# A helical minibinder for a putative bacterial restriction endonuclease

The target was a bacterial protein annotated as containing a putative restriction endonuclease domain. Its binding site spanned a helix, neighbouring strands and nearby loops, with hydrophobic side chains lying among polar ones.

Target sequence: MKPAGDRKGKYTYKDYLTWTGDGRWQLIDGIAYDMSPSASLEHQRVLRKMLVRLDLFLTGKNCVVFSAPFDVRLPEGDEEDEDVRTVVQPDILVVCDRSKLDKKGCRGAPDLIIEIVSHSSASMDYIKKLNLYERHGVKEYWIANPENRTVMVYRLNSEGEYGVPEICPDRGEIRSAVLEGFSVNLGEIFD

Starting binder sequence: GKDLDPELFQETFDTWAKFWRPELKAGPDLEADFRLYIRDVKSSMGISDRSFWALKRMLDKVR

Co-folded model of the target and the binder:
Amino acid sequence: MKPAGDRKGKYTYKDYLTWTGDGRWQLIDGIAYDMSPSASLEHQRVLRKMLVRLDLFLTGKNCVVFSAPFDVRLPEGDEEDEDVRTVVQPDILVVCDRSKLDKKGCRGAPDLIIEIVSHSSASMDYIKKLNLYERHGVKEYWIANPENRTVMVYRLNSEGEYGVPEICPDRGEIRSAVLEGFSVNLGEIFD
Amino acid sequence: GKDLDPELFQETFDTWAKFWRPELKAGPDLEADFRLYIRDVKSSMGISDRSFWALKRMLDKVR
């Protein structure tokens, strides 16, 4: 089943669970977004290289990494799951508070999210998700751009807001603030 | 490129203004980073020259 449009702007996680079939969907503030574009070779390569490096780094530590498909419910307060109006599937996420994890995925903000940009996702990643993740308190948000070989990093400041992003060009190095000691070299990620 | 519809245009402007406000201390690294940001966002979103210049003109007024 797919979103019928009769509840546009009013969809909840309950509705999201009825959307079965070949399509993939995200729900943001009650609005359904189609995620079904095919991933490119470059998207898959960047995803794999990031995921493997994170998984190796996190071995024996209290944080855990996941990749899409994996549901993240972002409630606005203490509403029940069925009333949650935002459900995303980040390309890569790291959760350090394991109490957020359940059989349905993650409830509440991951500590780190990495989105890997494509032309079809660019407005979602650079505009909508940026503002969404800041609002929900995702501590660190990386936007990897395979075409331009850059990574933008947004980090929450002490007032709970993102500032001007750190932009790392090709072959540069990025260090995570939330994952102390984790870093990647972009020459290894994009090659 | 394509012209941004009014809602996405406004969201894009608000995002750009929020993170690149004129009151932010400008330095060589910040200006270089802003140029990279604009390049990446314009190319990846496929923003038309018309929409881009409109956004830039509005941003220059608040920067």
């Amino acid at each position: 089943m797919k979103p019928a449009g009769d509840r546009k702007g009013k969809y909840t996680y309950k509705d999201y669970l009825t959307w079965t079939g070949d399509g993939r969907w995200q729900l943001i503030d009650g609005i359904a977004y189609d995620m079904s574009p095919s991933a490119s070779l470059e998207h898959q390569r960047v995803l794999r290289k990031m995921l493997v490096r994170l998984d190796l780094f996190l071995t024996g530590k209290n944080c855990v990494v996941f990749s899409a498909p994996f549901d993240v419910r972002l409630p606005e307060g203490d509403e029940e799951d069925e009333d949650v109006r935002t459900v995303v599937q980040p390309d890569i996420l790291v959760v350090c508070d394991r109490s957020k994890l359940d059989k349905k995925g993650c409830r509440g903000a991951p500590d780190l999210i990495i989105e890997i940009v494509s032309h079809s996702s660019a407005s979602m990643d650079y505009i909508k998700k940026l503002n969404l993740y800041e609002r929900h308190g995702v501590k660190e948000y990386w936007i990897a751009n395979p075409e331009n070989r850059t990574v933008m990093v947004y980090r929450l400041n002490s007032e709970g807001e993102y500032g001007v992003p750190e932009i790392c060009p090709d072959r540069g190095e990025i260090r995570s603030a939330v994952l102390e000691g984790f870093s990647v070299n972009l020459g290894e990620i994009f090659d | 490129g394509k012209d941004l519809d009014p809602e996405l245009f406004q969201e894009t402007f608000d995002t750009w203004a929020k993170f690149w406000r004129p009151e932010l201390k400008a330095g060589p690294d910040l200006e270089a980073d802003f140029r990279l940001y604009i390049r990446d966002v314009k190319s990846s979103m496929g923003i038309s020259d018309r929409s881009f210049w409109a956004l830039k003109r509005m941003l220059d007024k608040v920067r």

All structures and binding outcomes described here came from computational prediction, not from measurement. The binder had 63 residues, so every residue numbered above 100 belongs to the target.

At the start, the binder's first helix lay against the target helix around I127 and reached the loop around V164. Its second helix covered the strand residues M152 and I167 and extended to Y126. Each variant was made from the working design, meaning the best one so far, and compared with it.

## Salt bridges to the target helix

K18R left predicted binding about the same and was not kept. The binder's lysine had formed a salt bridge with target E134. Arginine preserved it and added a hydrogen bond to N131, so either positive side chain seemed to serve here.

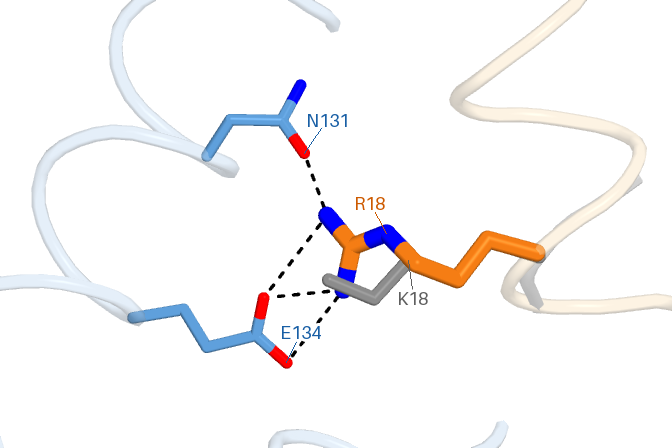
K18R beside target N131 and E134, with the old side chain in gray, the new one in orange and target residues in blue. The close-ups each come from a single predicted structure, whose polar contacts are dashed; the text counts only contacts that most of the models share.

E11W made predicted binding far weaker. Binder E11 had paired with target K128, and with tryptophan in its place the binder could not be positioned reliably. The lost charge pairing, the bulky ring or both may have been responsible.

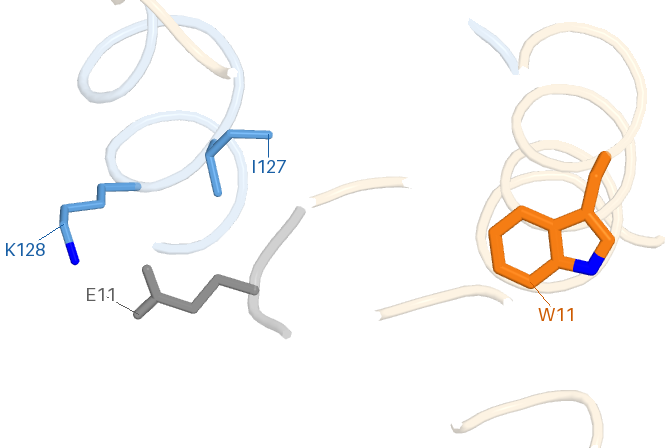
E11W near target I127 and K128, with the variant laid onto the earlier design's pose.

## The second helix and the target strands

With D33Y+D40K, the modelled interface deteriorated. Binder D33 had only grazed I167, whereas tyrosine rested against V164, P165 and I167 and hydrogen-bonded to the target backbone. Meanwhile, lysine at position 40 lost the aspartate's hydrogen bonds to N148 and T150, and binder S43 lost its bond to N148. Those losses may have outweighed the gains, though neither substitution was tested alone.

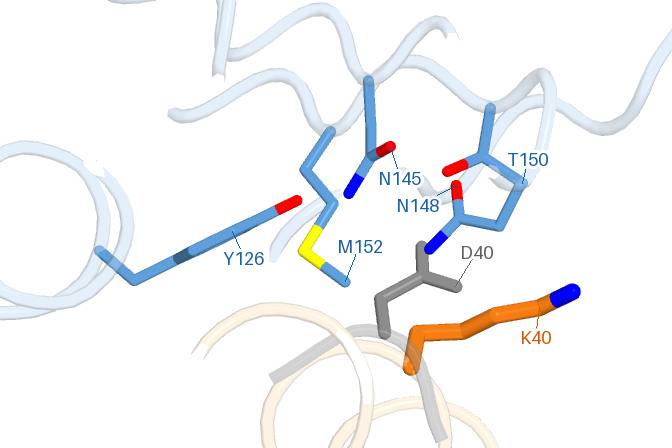
D40K among target N145, N148, T150 and M152.

Predicted binding was weaker with Y37F. Phenylalanine kept the tyrosine's packing against target M152 and also reached I167. The missing hydroxyl had shown no hydrogen bond to the target in the working design, so the contacts did not explain the decline.

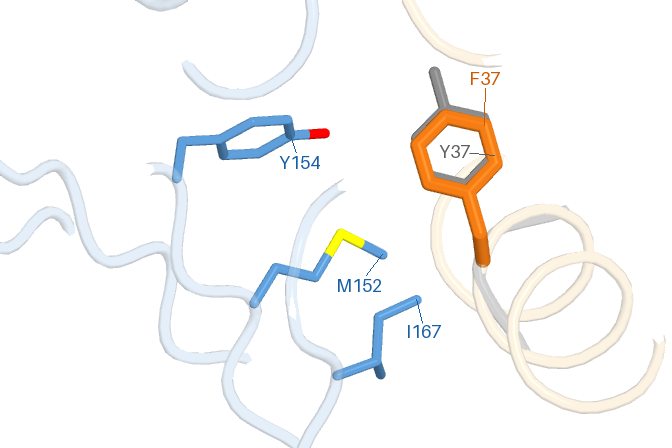
Y37F beside target M152, Y154 and I167.

Y37A also weakened predicted binding. Alanine touched I167 but gave up M152, and binder D40 lost its packing against that methionine too. A methyl group was probably too small to cover this surface, although the phenylalanine result showed that size was not the whole story.

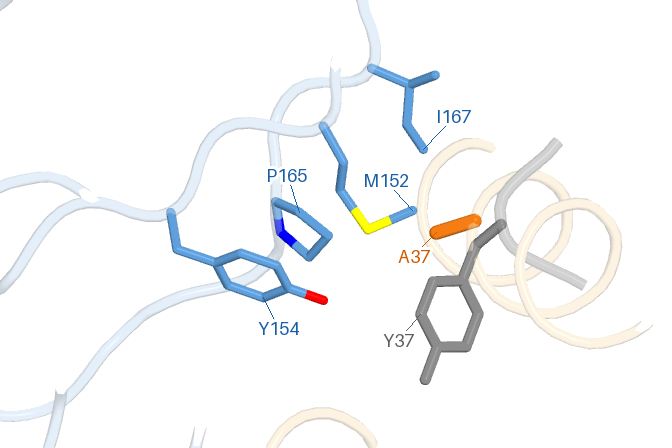
Y37A with target M152, Y154, P165 and I167.

## Around the target loops

The modelled interface deteriorated sharply with F19L+R39Y. Binder F19 had nestled against target L130, Y154 and Y162, while R39 had only skimmed N148 and T150. The variant had no dependable placement on the target. Removing a well-packed aromatic ring was a plausible cause, but its effect could not be separated from the change at position 39.

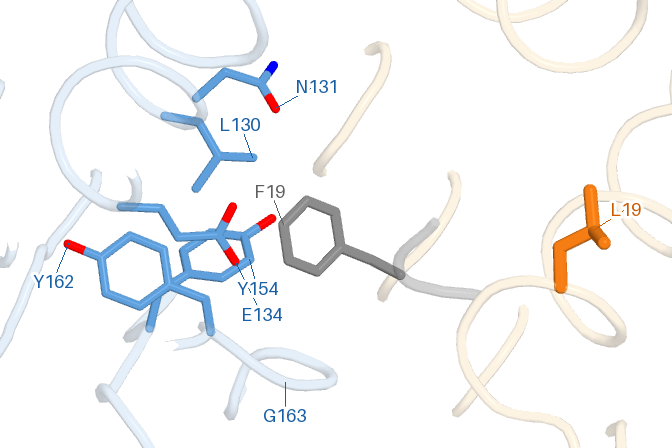
F19L near target L130, Y154 and Y162, with the variant superimposed on the earlier design's pose.

R39T on its own gave far weaker predicted binding. Again no reliable binding position emerged, which the arginine's faint contact with N148 and T150 hardly explained. Threonine branches close to the backbone and is a relatively poor helix former, so it may have unsettled the binder's second helix.

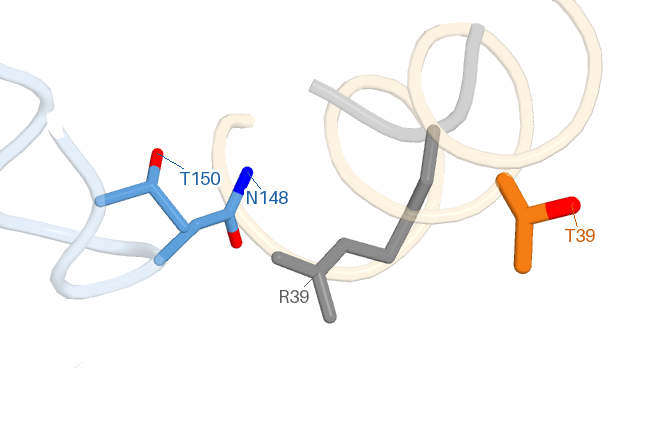
R39T near target N148 and T150, with the variant overlaid on the earlier design's pose.

D33R strengthened predicted binding and replaced the starting sequence as the working design. Where the short aspartate had scarcely reached I167, arginine hydrogen-bonded to the backbone of target P165. Its length and ability to donate hydrogen bonds probably suited an exposed carbonyl. Tyrosine had reached this backbone too, which hinted that D40K was the liability in that earlier pair.

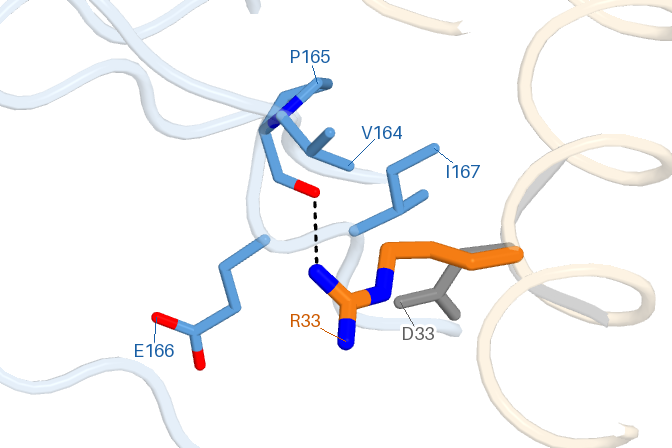
D33R beside target V164, P165, E166 and I167.

R39L made no appreciable difference to predicted binding, and arginine stayed. Leucine had no lasting contact with the target. Elsewhere, gains such as a salt bridge from binder R21 to target E161 came with lost packing at binder W20 and L36. Leucine favors helices, so its tolerance fitted the idea that position 39 mattered mainly for the binder's fold, although threonine had been tested before D33R was present.

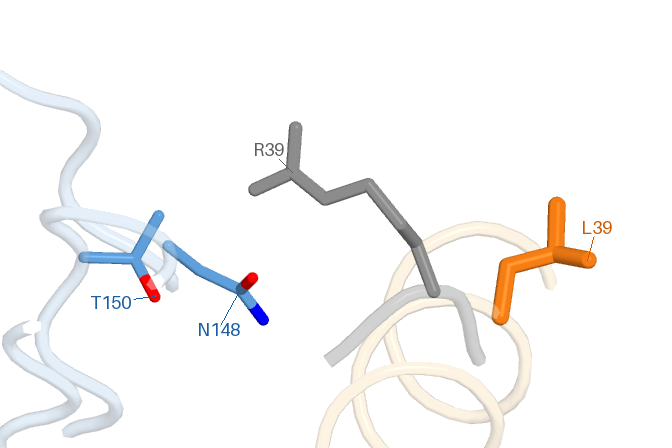
R39L near target N148 and T150.

The modelled interface improved with P22I, which was carried forward. Proline had made no persistent target contact, and isoleucine only brushed E161, Y162 and G163. Packing was redistributed, however: binder F19 and F34 took over from W20 against V164, and L8 replaced T15 against I127. Removing a proline may have let the first helix settle differently, making the benefit largely indirect.

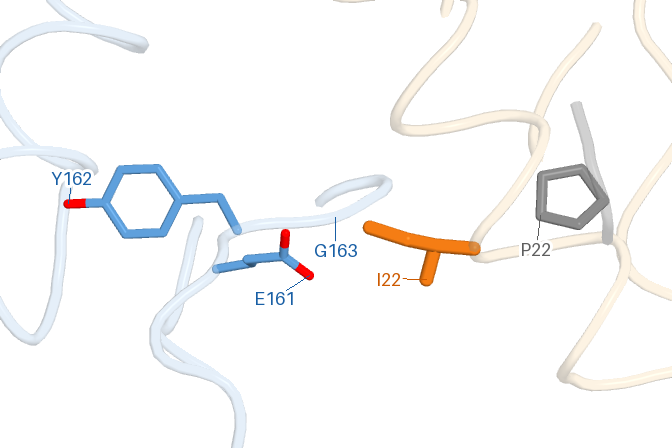
P22I beside target E161, Y162 and G163, with the old binder laid onto the new pose.

## The strand surface from I167 to N145

E23A+D40I gave stronger predicted binding, and both substitutions entered the working design. Alanine gave up most of the glutamate's contact with V164. Binder D40 had by now lost its original hydrogen bonds and lay just within reach of M152 and I167, and isoleucine packed against both. Binder L30 and L36 also gained contact with V164 and I167, respectively. Replacing a charge beside hydrophobic residues was a likely benefit, but the credit could not be divided between the substitutions.

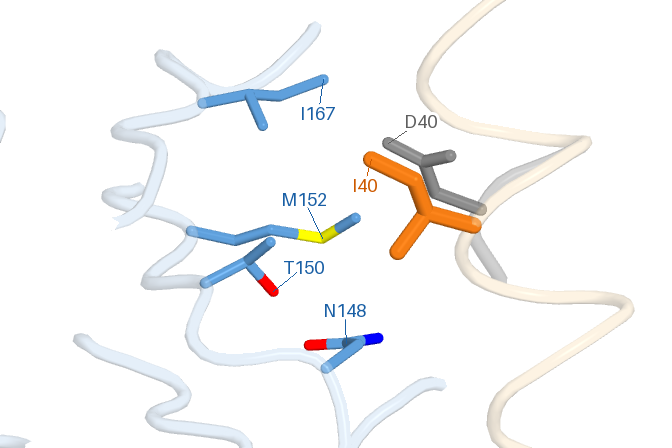
D40I with target N148, T150, M152 and I167.

Predicted binding was essentially unchanged by L36V, so leucine was retained. Both side chains lay against target I167, suggesting that a smaller hydrophobic residue could do the same job.

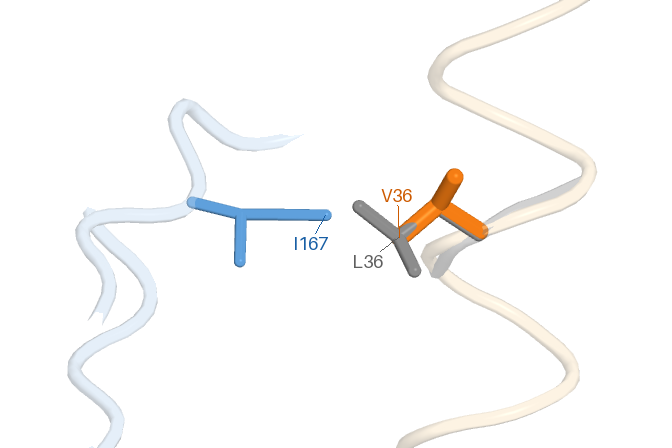
L36V next to target I167.

S44L caused a large deterioration in the modelled interface. In the working design, the serine hydrogen-bonded to target Y126, N145 and N148. Leucine still touched Y126 and made a backbone hydrogen bond to H119, but the serine's network was gone. Binder V41 also lost contact with M152, and M45 with Y126. This polar spot appeared to need a small hydroxyl-bearing residue, and the extra bulk may have disturbed its neighbours.

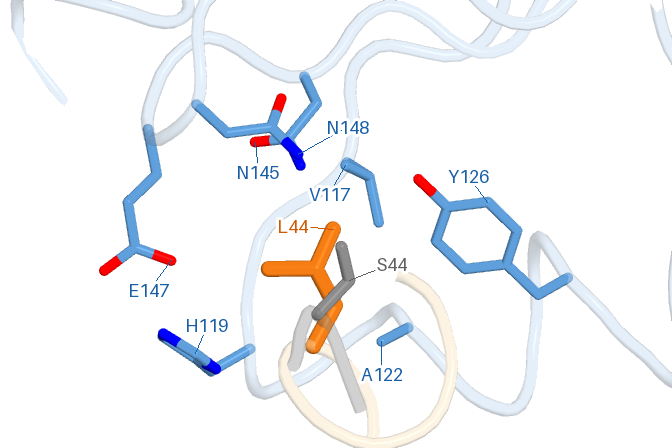
S44L among target H119, Y126, N145 and N148.

## Packing along both binder helices

F19Y+L36P led to weaker predicted binding. Tyrosine kept most of the phenylalanine's contacts but lost V164, as did binder R33, and proline retained little of the leucine's packing against I167. Proline disrupts backbone hydrogen bonding within a helix, making it a natural suspect, though a cost from the added hydroxyl could not be excluded.

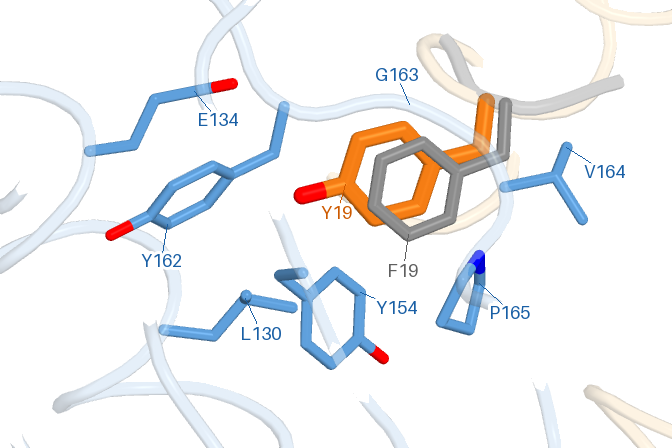
F19Y with target L130, Y154, Y162, G163 and V164.

Predicted binding was much weaker for E11F+F34H. Phenylalanine traded the salt bridge to K128 for glancing contact with I127 and K128, while histidine failed to maintain the packing of F34 against V164. The binder shifted, losing contacts at T12, V41 and S44. Either substitution could have contributed, but the result agreed with E11W in suggesting that a ring was a poor replacement for that glutamate.

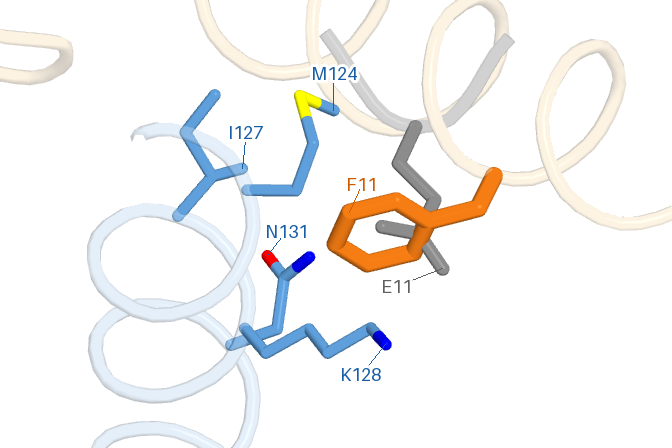
E11F near target M124, I127, K128 and N131.

With Y37N+I40M, the modelled interface deteriorated greatly. Asparagine touched M152 and I167 but lost the tyrosine's contact with P165, and methionine kept I167 while exchanging M152 for T150. Binder R33 lost its backbone hydrogen bond to P165, and F19 and F34 came away from V164. A small polar residue and a flexible chain may together have seated the helix less well, though their separate effects were unknown.

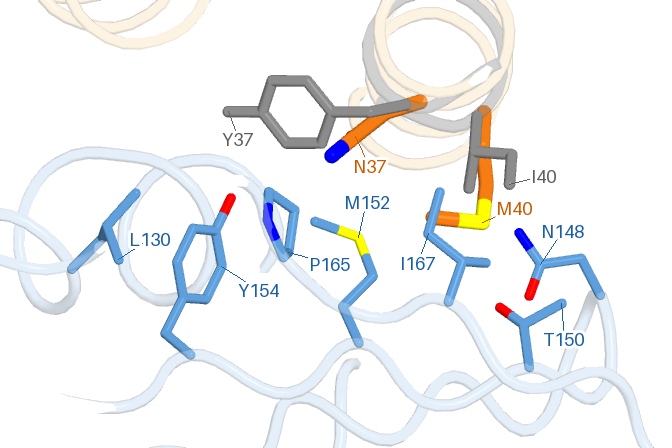
Y37N+I40M beside target T150, M152, P165 and I167.

T12V+R35Y left the modelled interface about as good as before and was not adopted. Valine, similar in shape to threonine, sat against I127 as threonine had. Neither arginine nor tyrosine at binder position 35 engaged the target consistently, which probably explained the tolerance there.

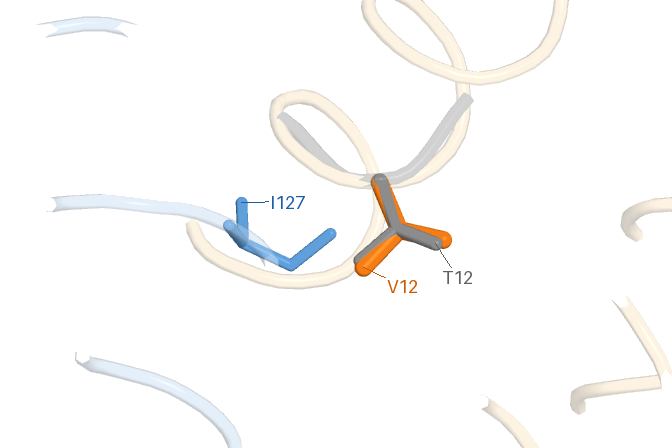
T12V next to target I127.

## The interface as a whole

The best design overall carried P22I+E23A+D33R+D40I. Its predicted binding was far stronger than that of the starting design, and its interface was modelled with confidence.

Final binder sequence: GKDLDPELFQETFDTWAKFWRIALKAGPDLEARFRLYIRIVKSSMGISDRSFWALKRMLDKVR

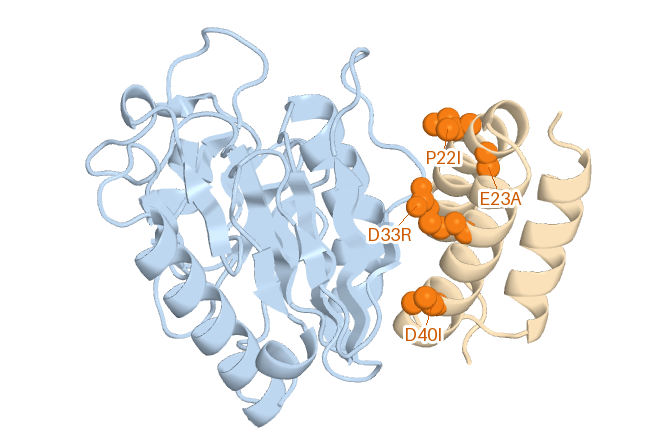
The final complex, with the target in pale blue, the binder in pale orange and the side chains that differ from the start as orange spheres.

The predictions favored a hydrophobic binder face with well-placed polar groups around it. Binder F19 supplied an aromatic ring against target L130, Y154 and the Y162 loop, while L30 and F34 covered V164. Along the strands, L36, Y37, I40 and V41 covered M152 and I167, with tyrosine preferred at position 37 and valine tolerated at 36. Binder L8, T12 and M45 gathered around I127 on the target helix.

For the polar contacts, the predictions favored glutamate at binder position 11 opposite K128, lysine or arginine at 18 opposite E134, arginine at 33 reaching the P165 backbone, and serine at 44 among Y126, N145 and N148. They argued against aromatic residues at 11, a bulky hydrophobic residue at 44 and trimming the tyrosine at 37. They also suggested avoiding residues that can disturb a helix, such as proline at 22 or threonine at 39, even where the side chain hardly meets the target.